Researcher: A tryptophan sits beside a phenylalanine on a helix of our target, a YopX domain-containing protein from Gemella. The target sequence is: MLPPKIYVKDRKKVYDVECLNFDNKTVGFHDKHGFLYLFNFEEVIFMENTGFKDKNGNNIYEGDIVKCHNKYSEIRKNVMGEYYLGYRGLVEEDLWFTNTISEVVGNIFENDFKF

The starting binder is a nanobody, numbered sequentially along its chain: DVQLVESGGGLVQAGGSLRVSCAASGRNLSRYAFGWFRQAPGKEREFVAAIPWSKGRQYYADSVKGRFTISRDSAKNTVYLQMNSLKPEDTAVYYCAARPPFVFSIATAGSPKAYWGQGTQVTVSS

Predicted complex (target, then binder):
Amino acid sequence: MLPPKIYVKDRKKVYDVECLNFDNKTVGFHDKHGFLYLFNFEEVIFMENTGFKDKNGNNIYEGDIVKCHNKYSEIRKNVMGEYYLGYRGLVEEDLWFTNTISEVVGNIFENDFKF
Amino acid sequence: DVQLVESGGGLVQAGGSLRVSCAASGRNLSRYAFGWFRQAPGKEREFVAAIPWSKGRQYYADSVKGRFTISRDSAKNTVYLQMNSLKPEDTAVYYCAARPPFVFSIATAGSPKAYWGQGTQVTVSS
Repeated sequence: MLPPKIYVKDRKKVYDVECLNFDNKTVGFHDKHGFLYLFNFEEVIFMENTGFKDKNGNNIYEGDIVKCHNKYSEIRKNVMGEYYLGYRGLVEEDLWFTNTISEVVGNIFENDFKF
Repeated sequence: DVQLVESGGGLVQAGGSLRVSCAASGRNLSRYAFGWFRQAPGKEREFVAAIPWSKGRQYYADSVKGRFTISRDSAKNTVYLQMNSLKPEDTAVYYCAARPPFVFSIATAGSPKAYWGQGTQVTVSS
């Protein structure tokens, strides 16, 4: 399983996940000073790793905002588990075809992108 | 089941043109998205062009944009890749790919991710 990112609701920030415990339902990371921060699953929103990389080799996560052919789109997952570029609530393109021509530019939690 | 058969590959001089074709057979092909990928020896398969499910839009890798054109003849269930201004670095096996309709579809779970052809070799000499 590829590590996800998390949006921590109280902090309003996205973090890389360094530890994940399903038994006690906690997730966390170390800060730059080496202190461990743990959150209960209900305190965060998980951003699943899609398994695709963008044009710059960056991992693409659910909830990322990507630029593709001068359009900004949100990375979403359908009921079949397939990732796509969403625009104004509509399916725009299939991430399976477009990942290497897309560029991650932010995410829906930390960025106020106008679609 | 969808089957894809590529054809039209060959040897061409740099600066030349070549059109490869992908003949598709199967059910409900009009709803499928199609694309071309290529793989040079010792390299990973890379995206070239697509006509995704969103109909009428074409996407291209930066390395081929302006030189290659993807198109579709729905009456013949055939997808084409017109390759102009060919370069030696375009040398590769070209693969056709098809993806079933998905996203907001009520289709059942378990559909395959994609169907692939066996490929057609394109060689561009200097």

Modeller: That pair is the target's W96 and F97, next to its acidic E92, E93 and D94. Every structure and binding change here is a computed prediction, not an observation.

Researcher: Evaluate F34N, G35D and R57Y together. The binder's F34 and G35 in CDR1 graze the target's F97, while R57 in CDR2 salt-bridges E92 and E93, near K71.

Modeller: Predicted affinity drops sharply, and the variant has no reliable pose. Losing the salt bridges or putting an acid near F97 could each hurt, but the swaps can't be separated.

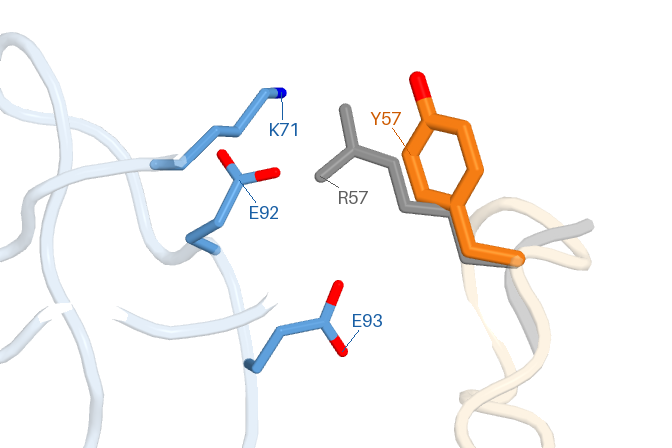
R57Y overlaid on the earlier pose near K71, E92 and E93, with the old side chain gray, the new orange and target residues blue. Here and below, any dashes link polar atoms that lie close in one sampled model; only those that persist from model to model count as bonds in the text.

Researcher: Do A33T, P101R and F104E strengthen the hold? A33 rests on the target's F97. In CDR3, P101 has no stable partner and F104 touches the target's V91.

Modeller: Yes, predicted binding strengthens, making this the current lead. T33 keeps F97 and hydrogen-bonds to the target's E93, R101 salt-bridges that same glutamate, and E104 has no lasting contact. The binder's Y59 loses its bond to E93, while its Y60 backbone gains one to the target's H69. Complementing E93 plausibly helps, though no single swap can take the credit.

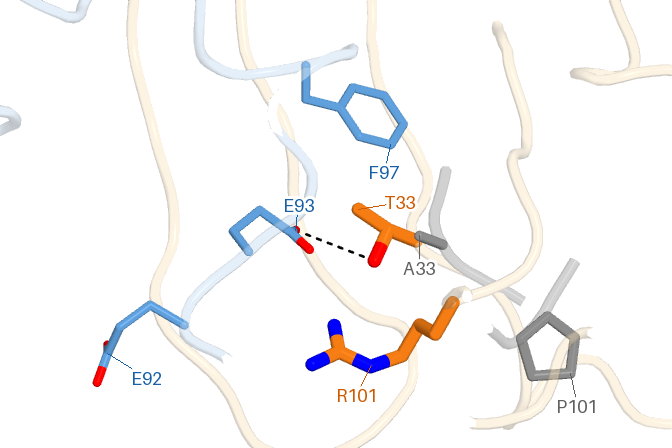
A33T and P101R with the target's E92, E93 and F97.

Researcher: With Y59I, V103F and A114M, is binding tightened or loosened? Y59 in CDR2 lies against the target's C68, H69, E93, T98 and I101. In CDR3, V103 meets V91 and A114 meets W96.

Modeller: Greatly loosened, by the look of the prediction, with no dependable pose. Removing the broad tyrosine ring may leave a gap, or the two larger residues may crowd the interface.

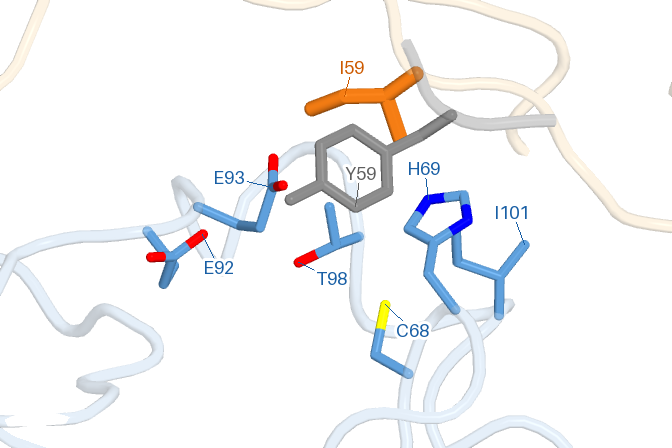
Y59I with the target's C68, H69, E92, E93, T98 and I101.

Researcher: What does Q58L do to affinity? This CDR2 glutamine only brushes the target's H69.

Modeller: It lowers predicted affinity. Leucine also just brushes H69. The binder's Y59 regains its hydrogen bond to E93, but those from T33 and the Y60 backbone disappear. The effect may be indirect, since the side chain's own contacts don't explain it.

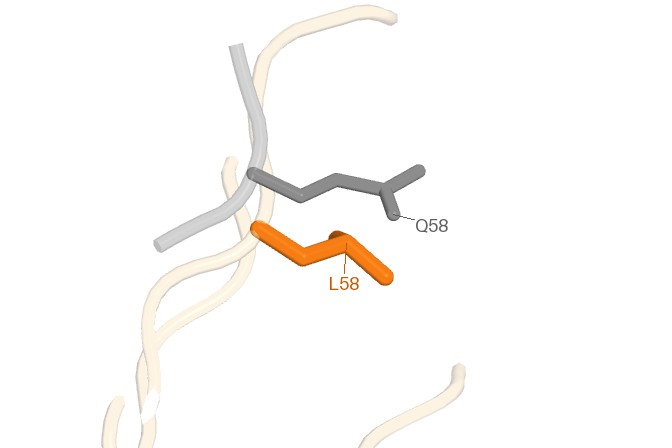
Q58L, with no target residue close enough to draw.

Researcher: Would V103I count as affinity-maturing? The valine sits against the target's V91.

Modeller: No, computed affinity stays flat, so valine remains. Isoleucine has no stable contact, while the binder's R57 and A97 settle against the target's K71 and W96. This side chain's packing seems to matter little.

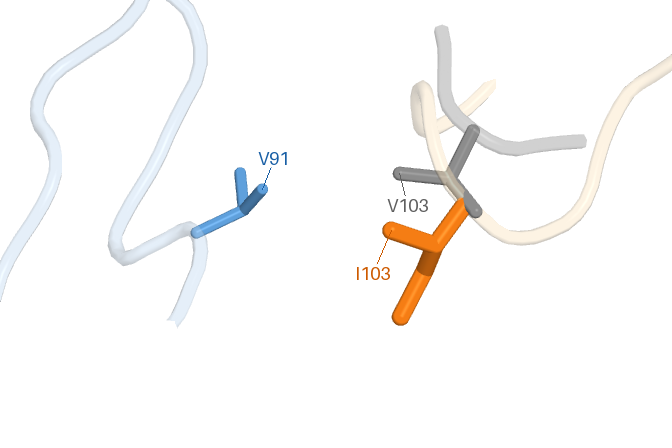
V103I beside the target's V91.

Researcher: Does Y59R weaken or strengthen binding? Again, that ring spans the target's C68, H69, E93, T98 and I101.

Modeller: It weakens predicted binding substantially. Arginine salt-bridges E93 and still touches H69, but loses C68, T98 and I101. The binder's T33 and Y60 hydrogen bonds go too. An extra charge pair apparently can't replace broad aromatic packing.

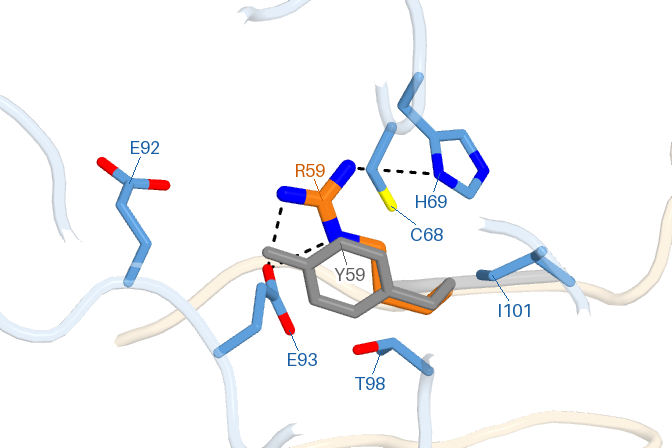
Y59R with the target's C68, H69, E92, E93, T98 and I101.

Researcher: Evaluate A50P. This CDR2 alanine lies against the target's F97.

Modeller: Predicted affinity decreases steeply, and no trustworthy pose emerges. Proline removes a backbone hydrogen-bond donor and restricts the chain, so it may distort the surface that receives F97.

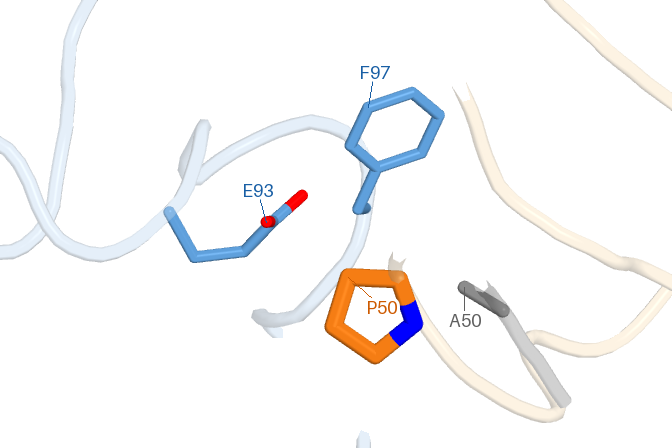
A50P with the target's E93 and F97.

Researcher: Do G35M, R99F and F102I strengthen the hold? G35 skims the target's F97. In CDR3, R99 salt-bridges D94 and lies on W96 and F97, while F102 covers N78, E82, Y84, V91 and D94.

Modeller: No, modelled binding gets far weaker, with no convincing pose. Losing the positive charge facing D94 is one suspect, but either other swap could contribute.

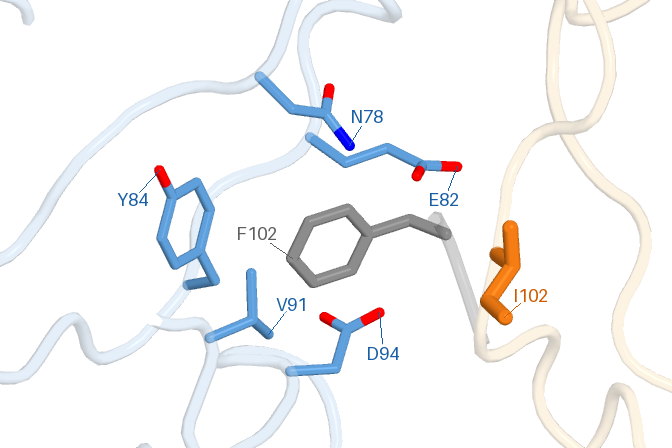
F102I overlaid on the earlier pose, with the target's N78, E82, Y84, V91 and D94.

Researcher: With R99D alone, is binding tightened or loosened? The arginine pairs with the target's D94 and leans on W96 and F97.

Modeller: Much loosened in the prediction, and the pose becomes uncertain. Aspartate probably repels D94 and nearby E82, and is too short to cover the rings as arginine does.

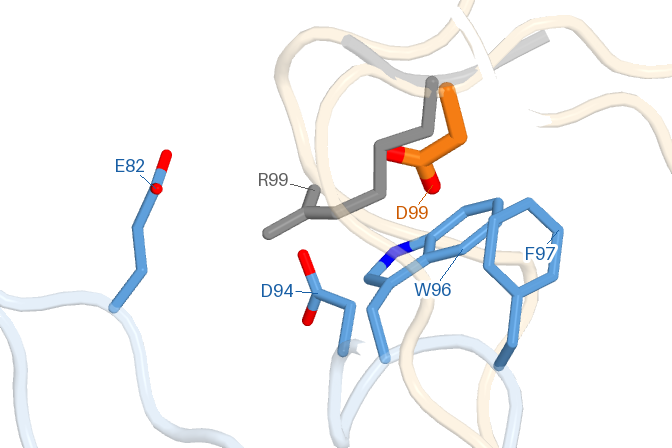
R99D overlaid on the earlier pose, with the target's E82, D94, W96 and F97.

Researcher: What does R99K do to affinity, at that same spot against the target's D94, W96 and F97?

Modeller: It raises predicted affinity and becomes the current lead. Lysine keeps those contacts and also salt-bridges the target's E82. The binder's A97 now meets W96, and its P112 meets M80 and E82. The compact charged tip may fit between the two acids better than arginine's broad one.

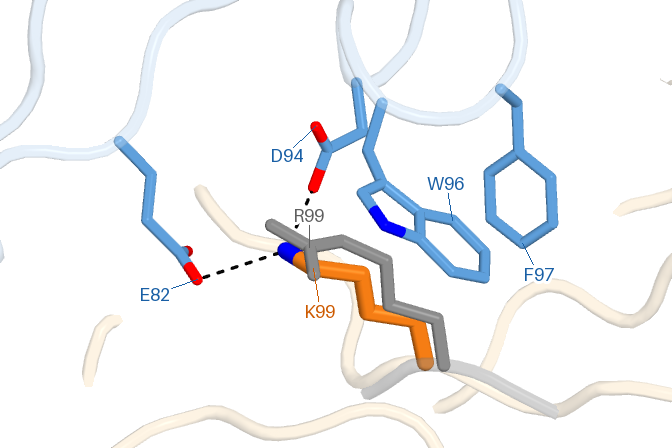
R99K with the target's E82, D94, W96 and F97.

Researcher: Would A50F be affinity-maturing? The alanine touches only the target's F97.

Modeller: No, it erodes predicted affinity. Phenylalanine reaches the target's E93 and T98 as well, but the binder's T33 loses E93 and its Y59 loses T98, despite gaining a bond to E93. The ring seems to displace useful neighbours.

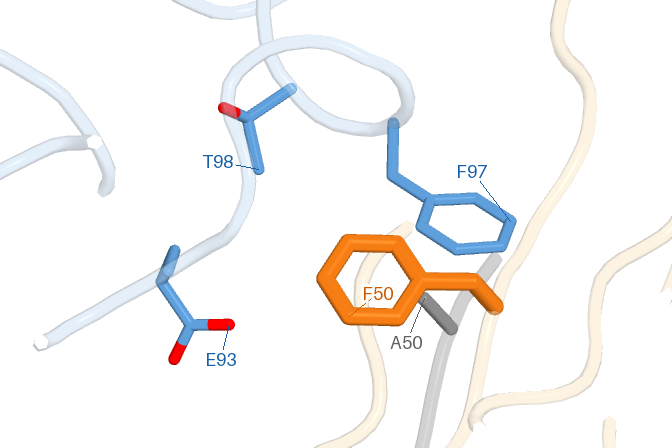
A50F with the target's E93, F97 and T98.

Researcher: Does T33K weaken or strengthen binding? The threonine hydrogen-bonds to the target's E93 and touches F97.

Modeller: It weakens computed binding severely, leaving no credible pose. Although its charge complements E93, lysine is probably too long for a space that accepts alanine and threonine.

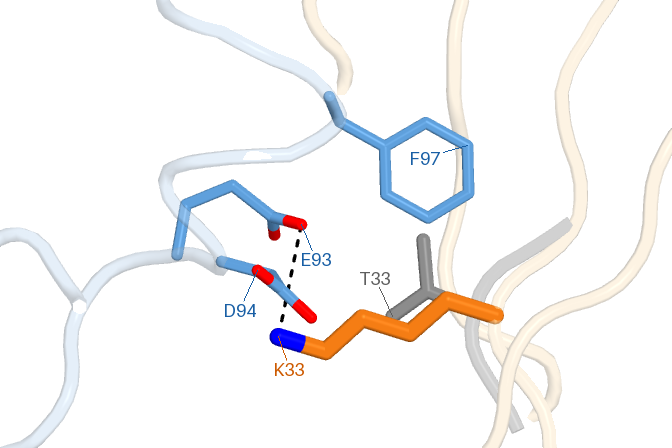
T33K with the target's E93, D94 and F97.

Researcher: Evaluate P112F. This CDR3 proline rests on the target's M80 and E82.

Modeller: There is no discernible effect on predicted affinity, so proline stays. Phenylalanine touches the same residues, suggesting there is room for bulk but little to gain from it.

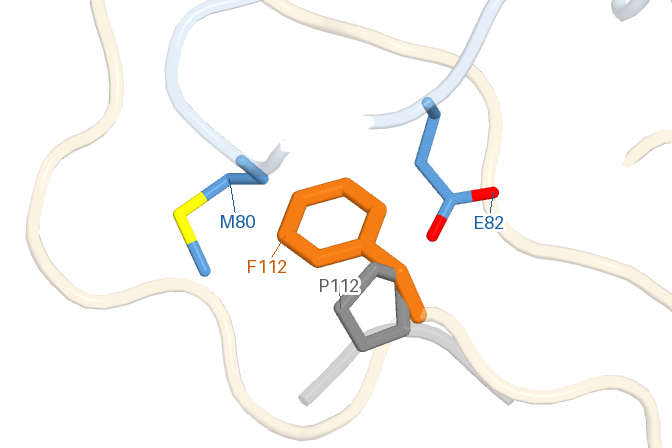
P112F with the target's M80 and E82.

Researcher: Do K99Y, R101G and S111Q strengthen the hold? K99 bridges the target's E82 and D94 and lies on W96 and F97. R101 pairs with E93, and S111, also in CDR3, has no regular partner.

Modeller: No, predicted binding gets much weaker, without a reliable pose. Removing two positive charges from an acidic surface is a likely cause, though the individual effects are unresolved.

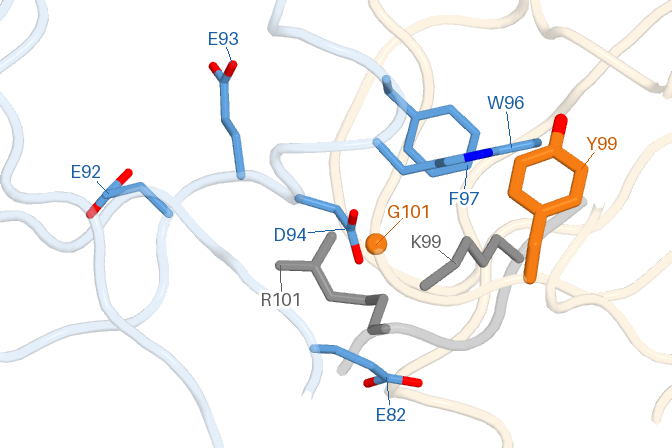
K99Y and R101G with the target's E82, E92, E93, D94, W96 and F97.

Researcher: With F102P, is binding tightened or loosened? In the current lead, F102 touches the target's N78 and V91, and its backbone hydrogen-bonds to N78.

Modeller: Greatly tightened, by the look of the prediction, and this becomes the current lead. Proline nestles against the target's E82, Y84, V91 and D94, and the binder's V103 takes over the backbone bond to N78. The binder's R101 gains a hydrogen bond to the target's V91 backbone, and its R57 salt-bridges E92. Proline may hold CDR3 in a shape that fits more closely.

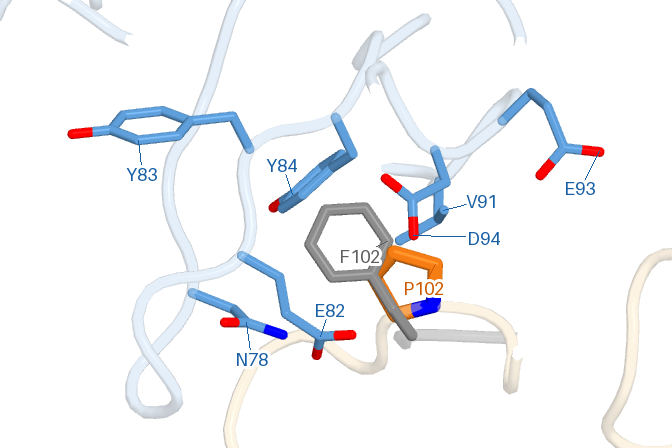
F102P with the target's N78, E82, Y83, Y84, V91, E93 and D94.

Researcher: What does P102K do to affinity? The proline sits among the target's E82, Y84, V91 and D94.

Modeller: It lowers predicted affinity sharply. Lysine finds no stable partner despite the nearby acids. The binder's V103 loses its bond to N78 and, along with A109, touches the target's M80. The loop seems to shift, suggesting that shape matters more than charge here.

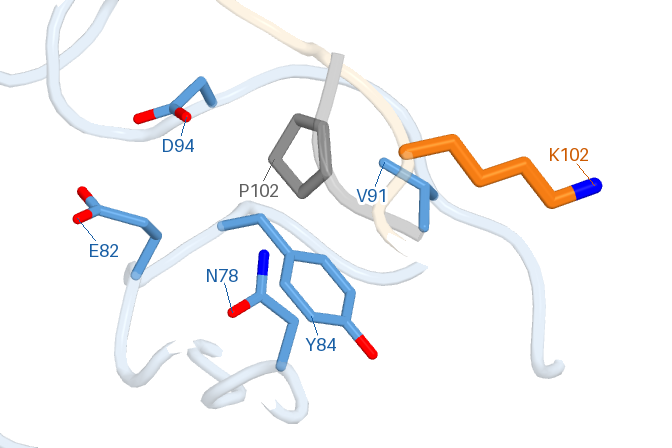
P102K with the target's N78, E82, Y84, V91 and D94.

Researcher: Would R101N be affinity-maturing? The arginine salt-bridges the target's E93 and hydrogen-bonds to the backbone of V91 and E92.

Modeller: No, it erodes modelled affinity. Asparagine makes no lasting contact, and the binder's T33 and R57 lose E93 and E92 respectively. Arginine's reach and charge probably organize this polar network.

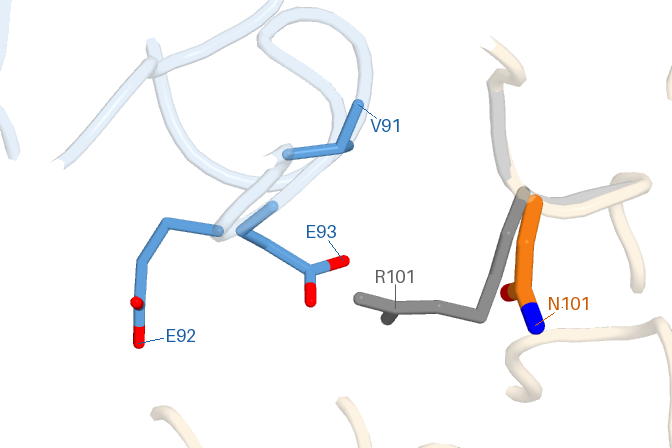
R101N with the target's V91, E92 and E93.

Researcher: Do G35V, Q58M and K99E weaken or strengthen binding? G35 and Q58 lightly touch the target's F97 and H69 respectively. K99 pairs with E82 and D94 and lies on W96 and F97.

Modeller: They weaken predicted binding drastically, and no pose is dependable. Glutamate between two acids should be repelled, echoing R99D, though the other swaps may add to the loss.

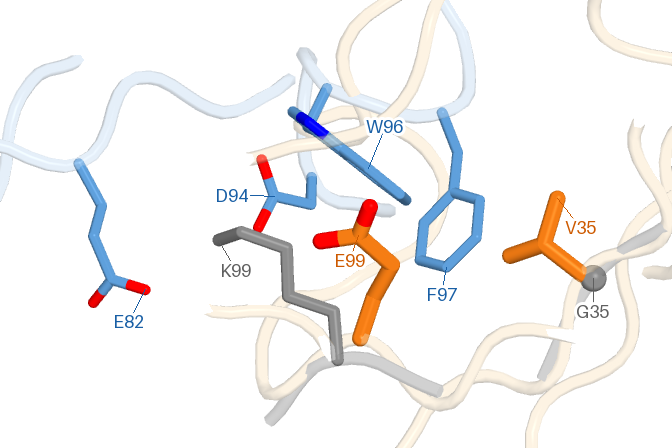
K99E and G35V overlaid on the earlier pose, with the target's E82, D94, W96 and F97.

Researcher: Which design comes out best overall?

Modeller: The one carrying A33T, R99K, P101R, F102P and F104E, with a confidently modelled interface and far stronger predicted binding than the start. Its sequence is: DVQLVESGGGLVQAGGSLRVSCAASGRNLSRYTFGWFRQAPGKEREFVAAIPWSKGRQYYADSVKGRFTISRDSAKNTVYLQMNSLKPEDTAVYYCAAKPRPVESIATAGSPKAYWGQGTQVTVSS

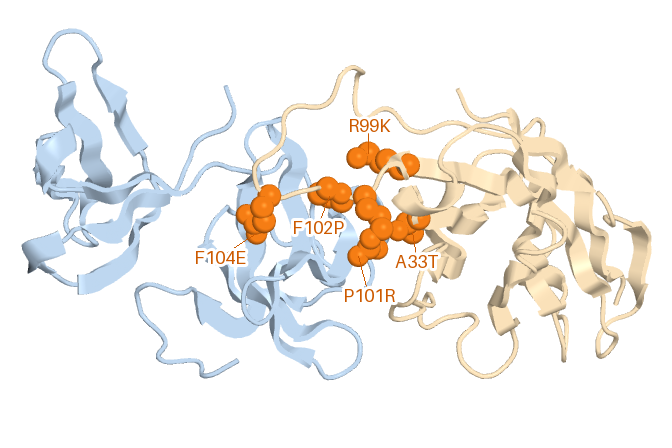
The whole final complex, with the target pale blue, the binder pale orange and side chains that differ from the start as orange spheres.

Researcher: So what does this target want from a binder?

Modeller: The predictions favor a hydrophobic cradle for the target's W96 and F97, built from the binder's F37, F47, A50, A97, A114 and W116, with the Y59 ring covering the adjoining surface. The target's acids suit well-placed positive charges: lysine at binder position 99 for E82 and D94, arginine at 101 for E93, and R57 for E92. Position 33 suits a small residue such as threonine, and 102 favors proline. The binder's E104 ends up bonded to the target's R76 and Y84, though its contribution is never isolated.

The predictions argue against acids at binder position 99, bulk or proline at 50, and leucine at 58, while enlarging 103 to isoleucine or 112 to phenylalanine gains nothing. Even on this acidic site, positive charge fares badly at 33, 59 and 102, where fit appears to come first.